Scientist: What surface does this nanobody cover on its target, a bacterial DUF1844 domain-containing protein?
Target: MVDEINEEKLFQILFLHLVYSFQNLAIMQLGKIVNPTTNKVEKDLVQAKNTIDILRMLREKTKGNLSKEESDLIEQVIYTLQLNYADEVEKESKENKESKESESTDEKQNS
Starting nanobody: QVQLQESGGGLVQAGGSLRLSCAASGTISSKYIAGWYRQAPGKEREFVAAILRSGSTIYADSVKGRFTISRDNAKNTVYLQMNSLKPEDTAVYYCAVIVNYGGGGILDNYWGQGTQVTVSS

Predicted structure:
Amino acid sequence: MVDEINEEKLFQILFLHLVYSFQNLAIMQLGKIVNPTTNKVEKDLVQAKNTIDILRMLREKTKGNLSKEESDLIEQVIYTLQLNYADEVEKESKENKESKESESTDEKQNS
Amino acid sequence: QVQLQESGGGLVQAGGSLRLSCAASGTISSKYIAGWYRQAPGKEREFVAAILRSGSTIYADSVKGRFTISRDNAKNTVYLQMNSLKPEDTAVYYCAVIVNYGGGGILDNYWGQGTQVTVSS
């Protein structure tokens, strides 16, 4: 009985830690923090989307089995990451458009 | 601490309009993401609209063409103009402001208390 109560709180702490770990990974992949192993910003939007999808999968597979605190955290983390992802995709799209406008004048002549 | 205050909800007939406001107290950078989501009783949370740091907007398919999100950076206020309202739009509407400062502050976002929108047929 005491072990069950301690286990429930332990598992809540581990779940929150797991969600935070994936959030930190996604934030790094979005280019918002440095990779602590390389000390470089290593943006990779394909991997960021995959990490967000892992969190979405975790939310789905745990649906109906989370405390309010757990549910609130994973929902807020997914929402925040999805919007930051959309923001970075737009930023990258604008950077690519600017590059194409400066270098692709000759390519437009061919089409 | 930043606190968000929604206003503008209420009861309206189908086909009518409402404008929701979300005012932020405290200091917010001029480069933030803001958005709205809604939740009806017994239903899952639903994304409604967002405005990105650039000012670009994103809408759920269910509200495209009817809802417009905007932001007044001078007033730290986010708006949701809701036109051609339907009974299906009935929900509590929540605003969120996401301030990204690139650190371990992964919960450095802010959520409002919600404002009720009820659309009668």

Colleague: Mostly one helix face, running from the target's Y79 and L83 to its acidic D87 and E90. All structures and binding effects here are computed, not measured. Numbering is sequential along each chain, rather than by an antibody scheme. Swaps are in the binder, and the residues they touch are the target's. The parent is the best design so far.

Scientist: We begin with A96→M and Y101→N in CDR3. A96 grazes Y79, and Y101 has no lasting contact. Which way does binding move?

Colleague: Predicted binding improves, and both swaps carry forward. M96 packs against Y79 and N101 against K32, while the binder's Y37 and L107 gain contacts with Y79 and T80. Methionine may fill space that alanine leaves empty, though either swap could be responsible.

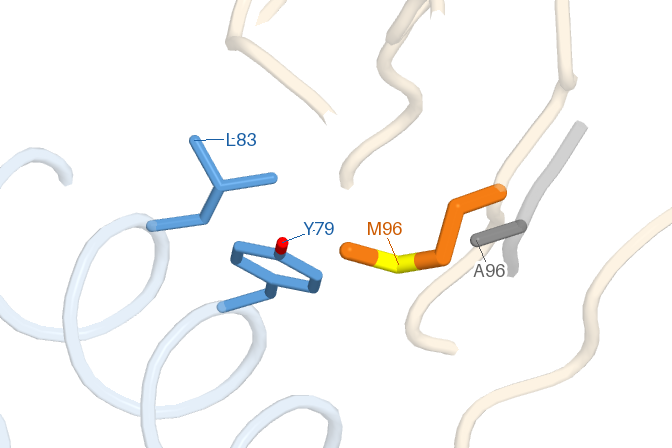
A96→M beside target Y79 and L83, with the old side chain gray, the new one orange and target residues blue. These views use one predicted model apiece and draw its polar contacts as dashes; the text counts only contacts that most of the models share.

Scientist: Next come R53→Y and I58→L in CDR2, with G103→F in CDR3. R53 has a salt bridge and backbone hydrogen bond to D87, I58 brushes A86, and G103 has no regular partner. How does this compare with the parent?

Colleague: It is predicted to bind far more weakly, with no reliable placement on the target. Tyrosine cannot supply arginine's positive charge, which may matter beside D87.

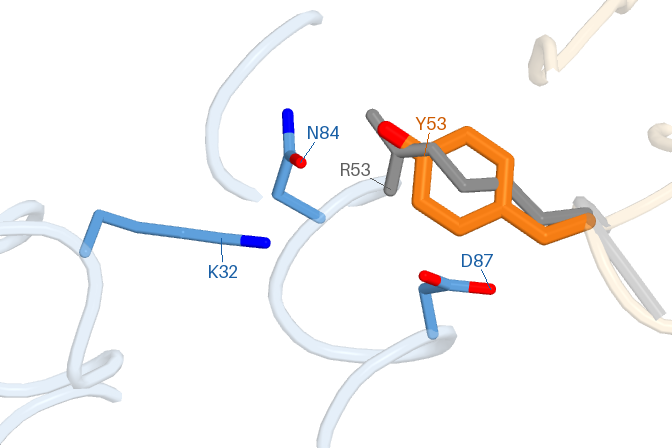
R53→Y overlaid on the parent's pose, near target K32, N84 and D87.

Scientist: Is L52→F with S56→G and I98→T helpful or harmful? In CDR2, L52 lies against A86, D87 and E90, and S56 hydrogen-bonds to E90. In CDR3, I98 rests on T80 and L83.

Colleague: Very harmful in the prediction, which finds no dependable pose. Glycine lacks the hydroxyl, threonine offers less nonpolar surface, and phenylalanine may crowd the helix. Any could contribute.

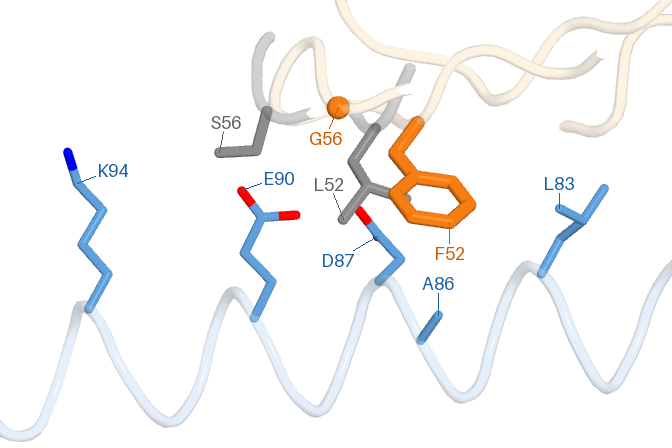
L52→F and S56→G near target A86, D87 and E90.

Scientist: How well does it bind after I33→S and R53→Y? The binder's I33, in CDR1, covers L83, N84 and D87, and R53 pairs with D87.

Colleague: Probably far less well, and the model cannot place it with confidence. Both swaps alter contacts with D87, and the missing salt bridge is again a suspect.

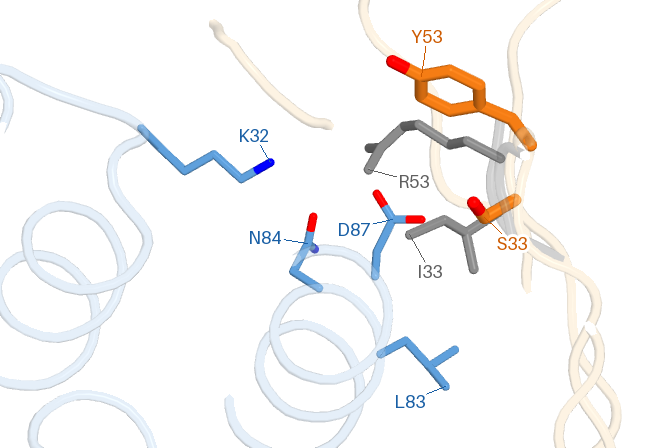
R53→Y and I33→S overlaid on the parent's pose, near target L83, N84 and D87.

Scientist: What about R53→Y, at that D87 salt bridge, with I58→K at the edge by A86?

Colleague: Predicted binding deteriorates sharply, without a settled pose. Three similar outcomes share R53→Y, which implicates it, although it never appears alone.

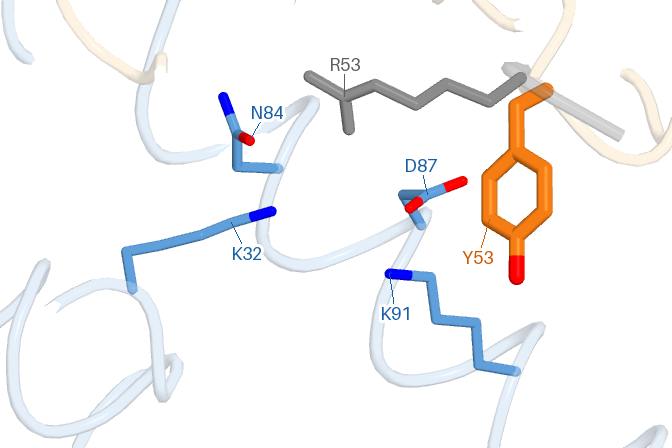
R53→Y near target K32, N84, D87 and K91.

Scientist: Take I33→L, over L83, N84 and D87, with G103→R, where glycine has no steady partner.

Colleague: That variant is expected to bind much more weakly than the parent, and its position is uncertain. Leucine branches differently and may fit poorly, or the loop may need glycine's flexibility.

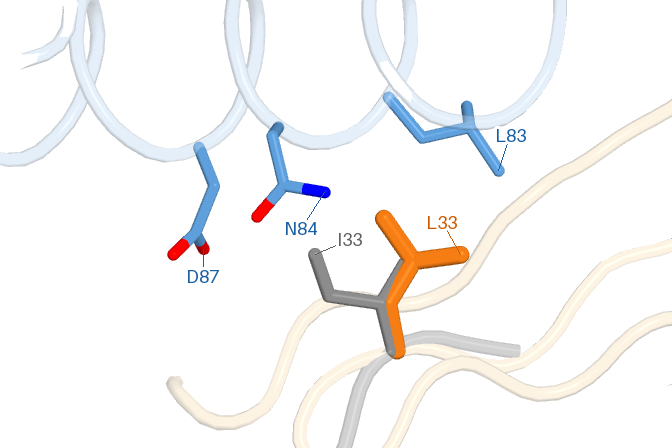
I33→L overlaid on the parent's pose, near target L83, N84 and D87.

Scientist: Do I33→S, I58→K and V99→D help or harm? I33 covers those same three residues, I58 skims A86, and V99 in CDR3 makes no stable contact.

Colleague: They are predicted to help, and all three join the parent. S33 keeps the L83 contact and hydrogen-bonds to D87, so a small hydroxyl plausibly suits that carboxylate. K58 still only skims A86 and D99 has no steady partner, so contacts don't explain their share. Elsewhere, the binder's M96 leaves Y79 and some contacts with T80 are lost.

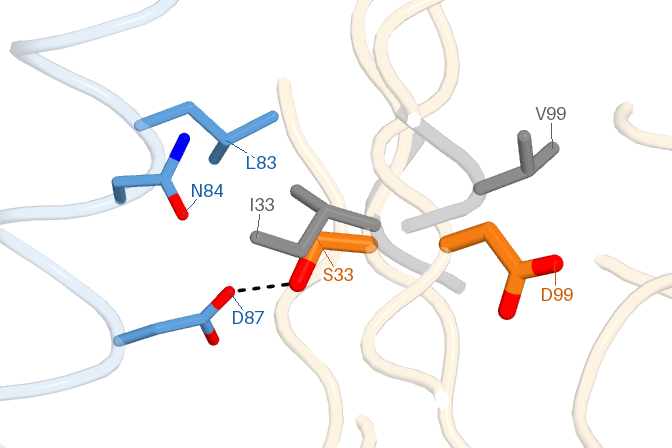
I33→S and V99→D, with target L83, N84 and D87.

Scientist: How does it bind after S33→Y, A50→Y and R53→Q? S33 and R53 both hold D87, R53 now bridges to E88 too, and A50 in CDR2 just reaches L83.

Colleague: Probably much less well. The modelled binder adopts a different pose, with its Y33 on the target's own I33, Y50 on P36 and Q53 on Y20. Two bulky rings and a lost charge may be incompatible with the original site.

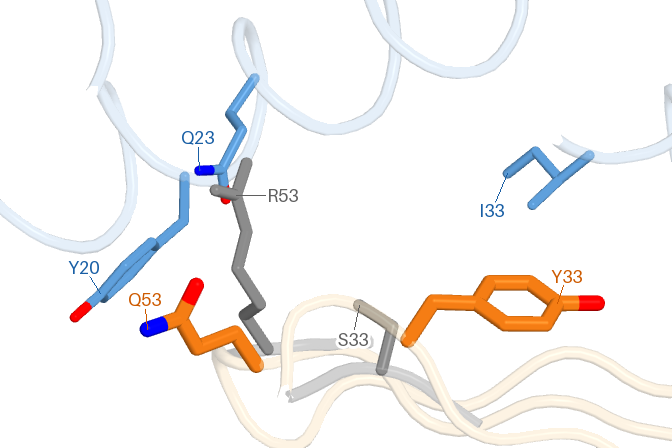
R53→Q and S33→Y, with the parent overlaid on the new pose, near target Y20, Q23 and I33.

Scientist: Which way do L52→S and I98→L take it? L52 spans A86, D87 and E90, while I98 sits on T80, L83 and N84.

Colleague: Steeply downward in the prediction, with no trustworthy pose. Serine gives up much of leucine's packing surface, and position 98 may depend on isoleucine's shape.

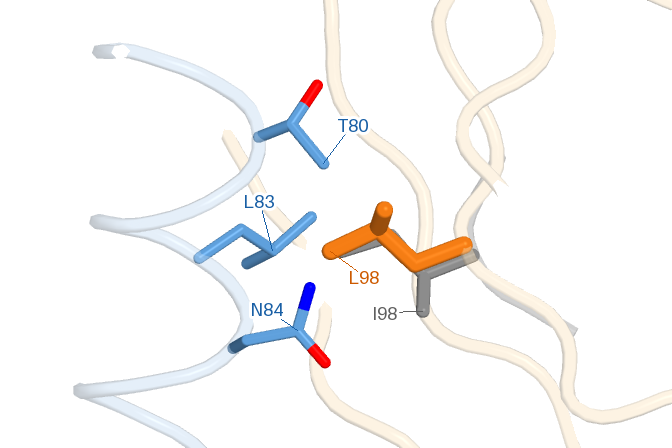
I98→L overlaid on the parent's pose, near target T80, L83 and N84.

Scientist: How do S33→I, K58→V and N109→Q compare with the parent? S33 bonds to D87, K58 grazes A86, and N109 in CDR3 leans on T80.

Colleague: Predicted binding is far weaker, and the pose shifts. The binder's I33 covers L83, N84 and D87 again, V58 has no steady contact, and Q109 hydrogen-bonds to T80 and the Q76 backbone. Those additions may not repay losing the serine's bond and M96's packing on L83.

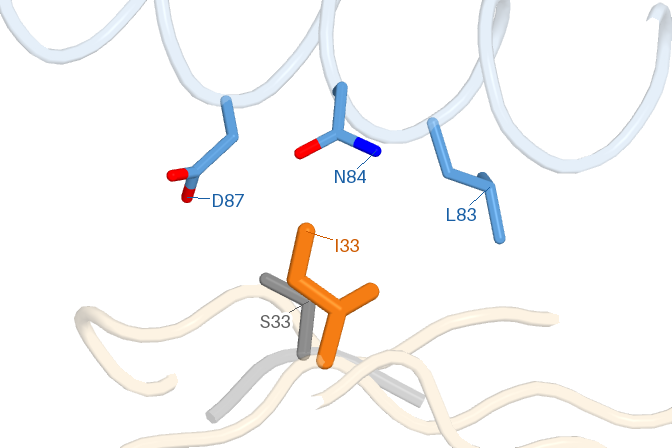
S33→I near target L83, N84 and D87.

Scientist: Are G35→F and N100→D helpful or harmful? G35 in CDR1 lightly touches L83, and N100 in CDR3 hydrogen-bonds to K32.

Colleague: Strongly harmful, by prediction, and no clear pose emerges. Phenylalanine may not fit in glycine's place. Aspartate could pair with K32, but might also be repelled by D87 and E88.

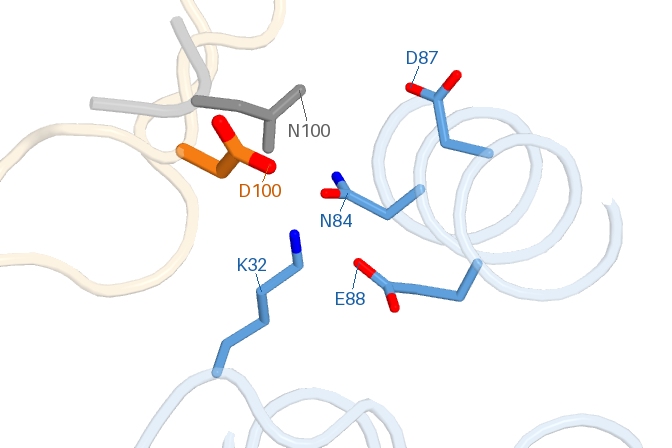
N100→D overlaid on the parent's pose, near target K32, D87 and E88.

Scientist: And after A50→T and L52→M? A50 is just within reach of L83, and L52 lies along A86, D87 and E90.

Colleague: It probably binds far less well, as the model finds no convincing arrangement. Threonine adds a branch and methionine replaces one with a flexible chain, so this patch may demand a close fit.

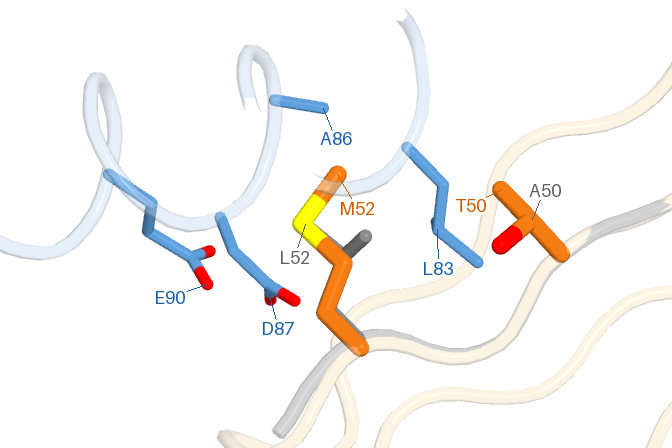
L52→M and A50→T overlaid on the parent's pose, near target L83, A86, D87 and E90.

Scientist: What happens with N100→G, I106→L and N109→D, all in CDR3? N100 bonds to K32, I106 touches I27 and T80, and N109 touches T80.

Colleague: Predicted binding is about unchanged, so the parent stays. G100 loses the K32 bond, L106 only brushes the target's I33, and D109 adds a hydrogen bond to T80. Either these contacts matter little, or the gain offsets the losses.

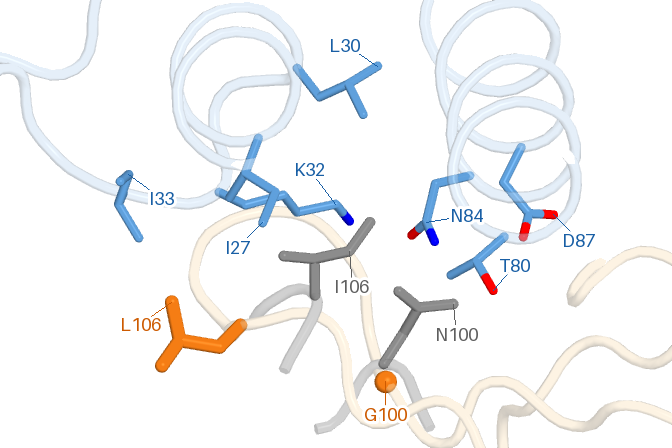
I106→L and N100→G near target I27, K32, I33 and T80.

Scientist: Consider S33→N, where serine meets L83 and D87, with L52→R, where leucine meets A86, D87 and E90.

Colleague: It is expected to bind much more weakly than the parent, with no secure placement. Arginine looks attractive beside two acids, but leucine's packing may matter more, or asparagine may be too large at 33.

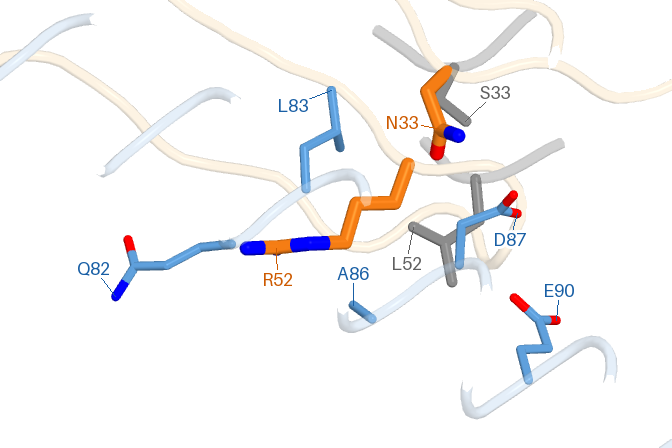
L52→R and S33→N near target L83, A86, D87 and E90.

Scientist: Do R53→S, M96→A and I98→P help or harm? R53 bridges to D87 and E88, while M96 and I98 both press on L83.

Colleague: The prediction shows severe harm and leaves the pose unresolved. The swaps remove a charge and trim nonpolar bulk, probably weakening both parts of the interface, and proline may distort CDR3.

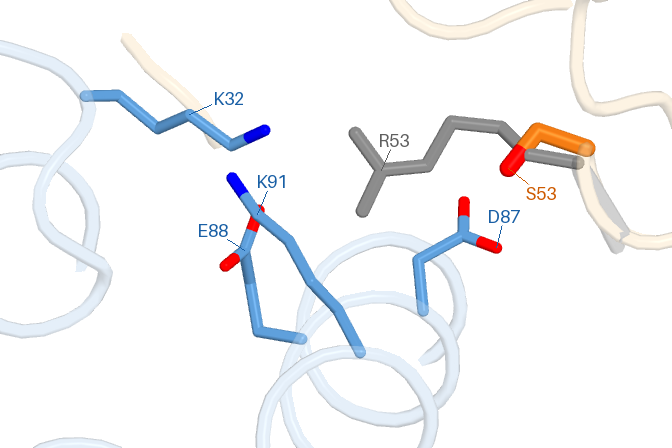
R53→S overlaid on the parent's pose, near target K32, D87, E88 and K91.

Scientist: How does it bind after S33→I, M96→A and N101→F? S33 bonds to D87, M96 rests on L83, and N101 now has no steady contact.

Colleague: Probably far less well. The binder's I33 packs without that hydrogen bond, A96 only grazes Y79, and F101 finds no partner. Its framework R45 also lets go of Y79. Undoing two earlier swaps is a plausible cause, though their effects can't be separated.

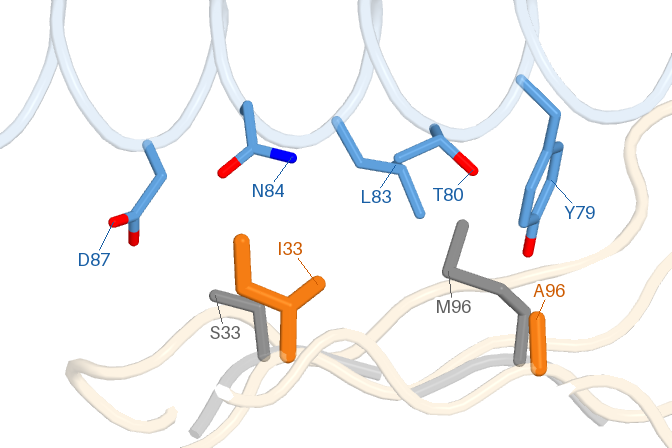
S33→I and M96→A near target Y79, L83, N84 and D87.

Scientist: Which direction follows L52→N, S54→D and I98→V? L52 and CDR2's S54 both contact E90, the serine by a hydrogen bond, and I98 covers T80, L83 and N84.

Colleague: Predicted binding falls sharply, and no pose is well supported. Aspartate would put a negative charge against E90, while the other swaps reduce nonpolar packing.

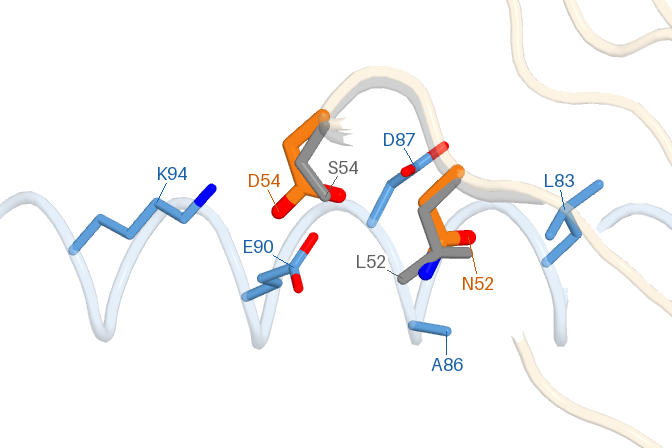
L52→N and S54→D overlaid on the parent's pose, near target A86, D87 and E90.

Scientist: Which design is best overall?

Colleague: The one carrying I33→S, I58→K, A96→M, V99→D and Y101→N. It is predicted to bind far better than the start, with moderate confidence in the interface.
Final nanobody: QVQLQESGGGLVQAGGSLRLSCAASGTISSKYSAGWYRQAPGKEREFVAAILRSGSTKYADSVKGRFTISRDNAKNTVYLQMNSLKPEDTAVYYCMVIDNNGGGGILDNYWGQGTQVTVSS

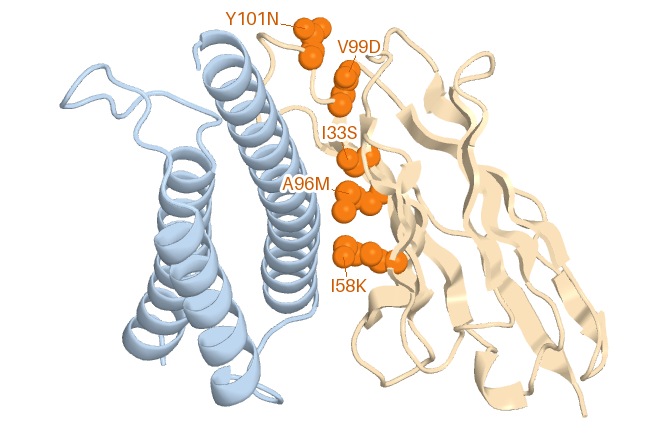
The final complex, with the target pale blue, the binder pale orange and side chains that differ from the start as orange spheres.

Scientist: So what does this target want from a binder?

Colleague: The predictions favor nonpolar packing along the helix, with polar partners for its acids. The binder's M96 and I98 cover L83, its L52 lies over A86, and its framework Y37, R45 and W111 meet Y79. Positively charged R53 pairs with D87 and E88, while small hydroxyls at 33, 54 and 56 bond to D87 and E90. Positions 100, 106 and 109 tolerate at least one combined change.

The predictions argue against removing the charge at 53, replacing L52 or I98 even with similar residues, adding bulk at 33, 35 or 50, and placing an acid beside E90. Every trial combines swaps, so these preferences remain inferences.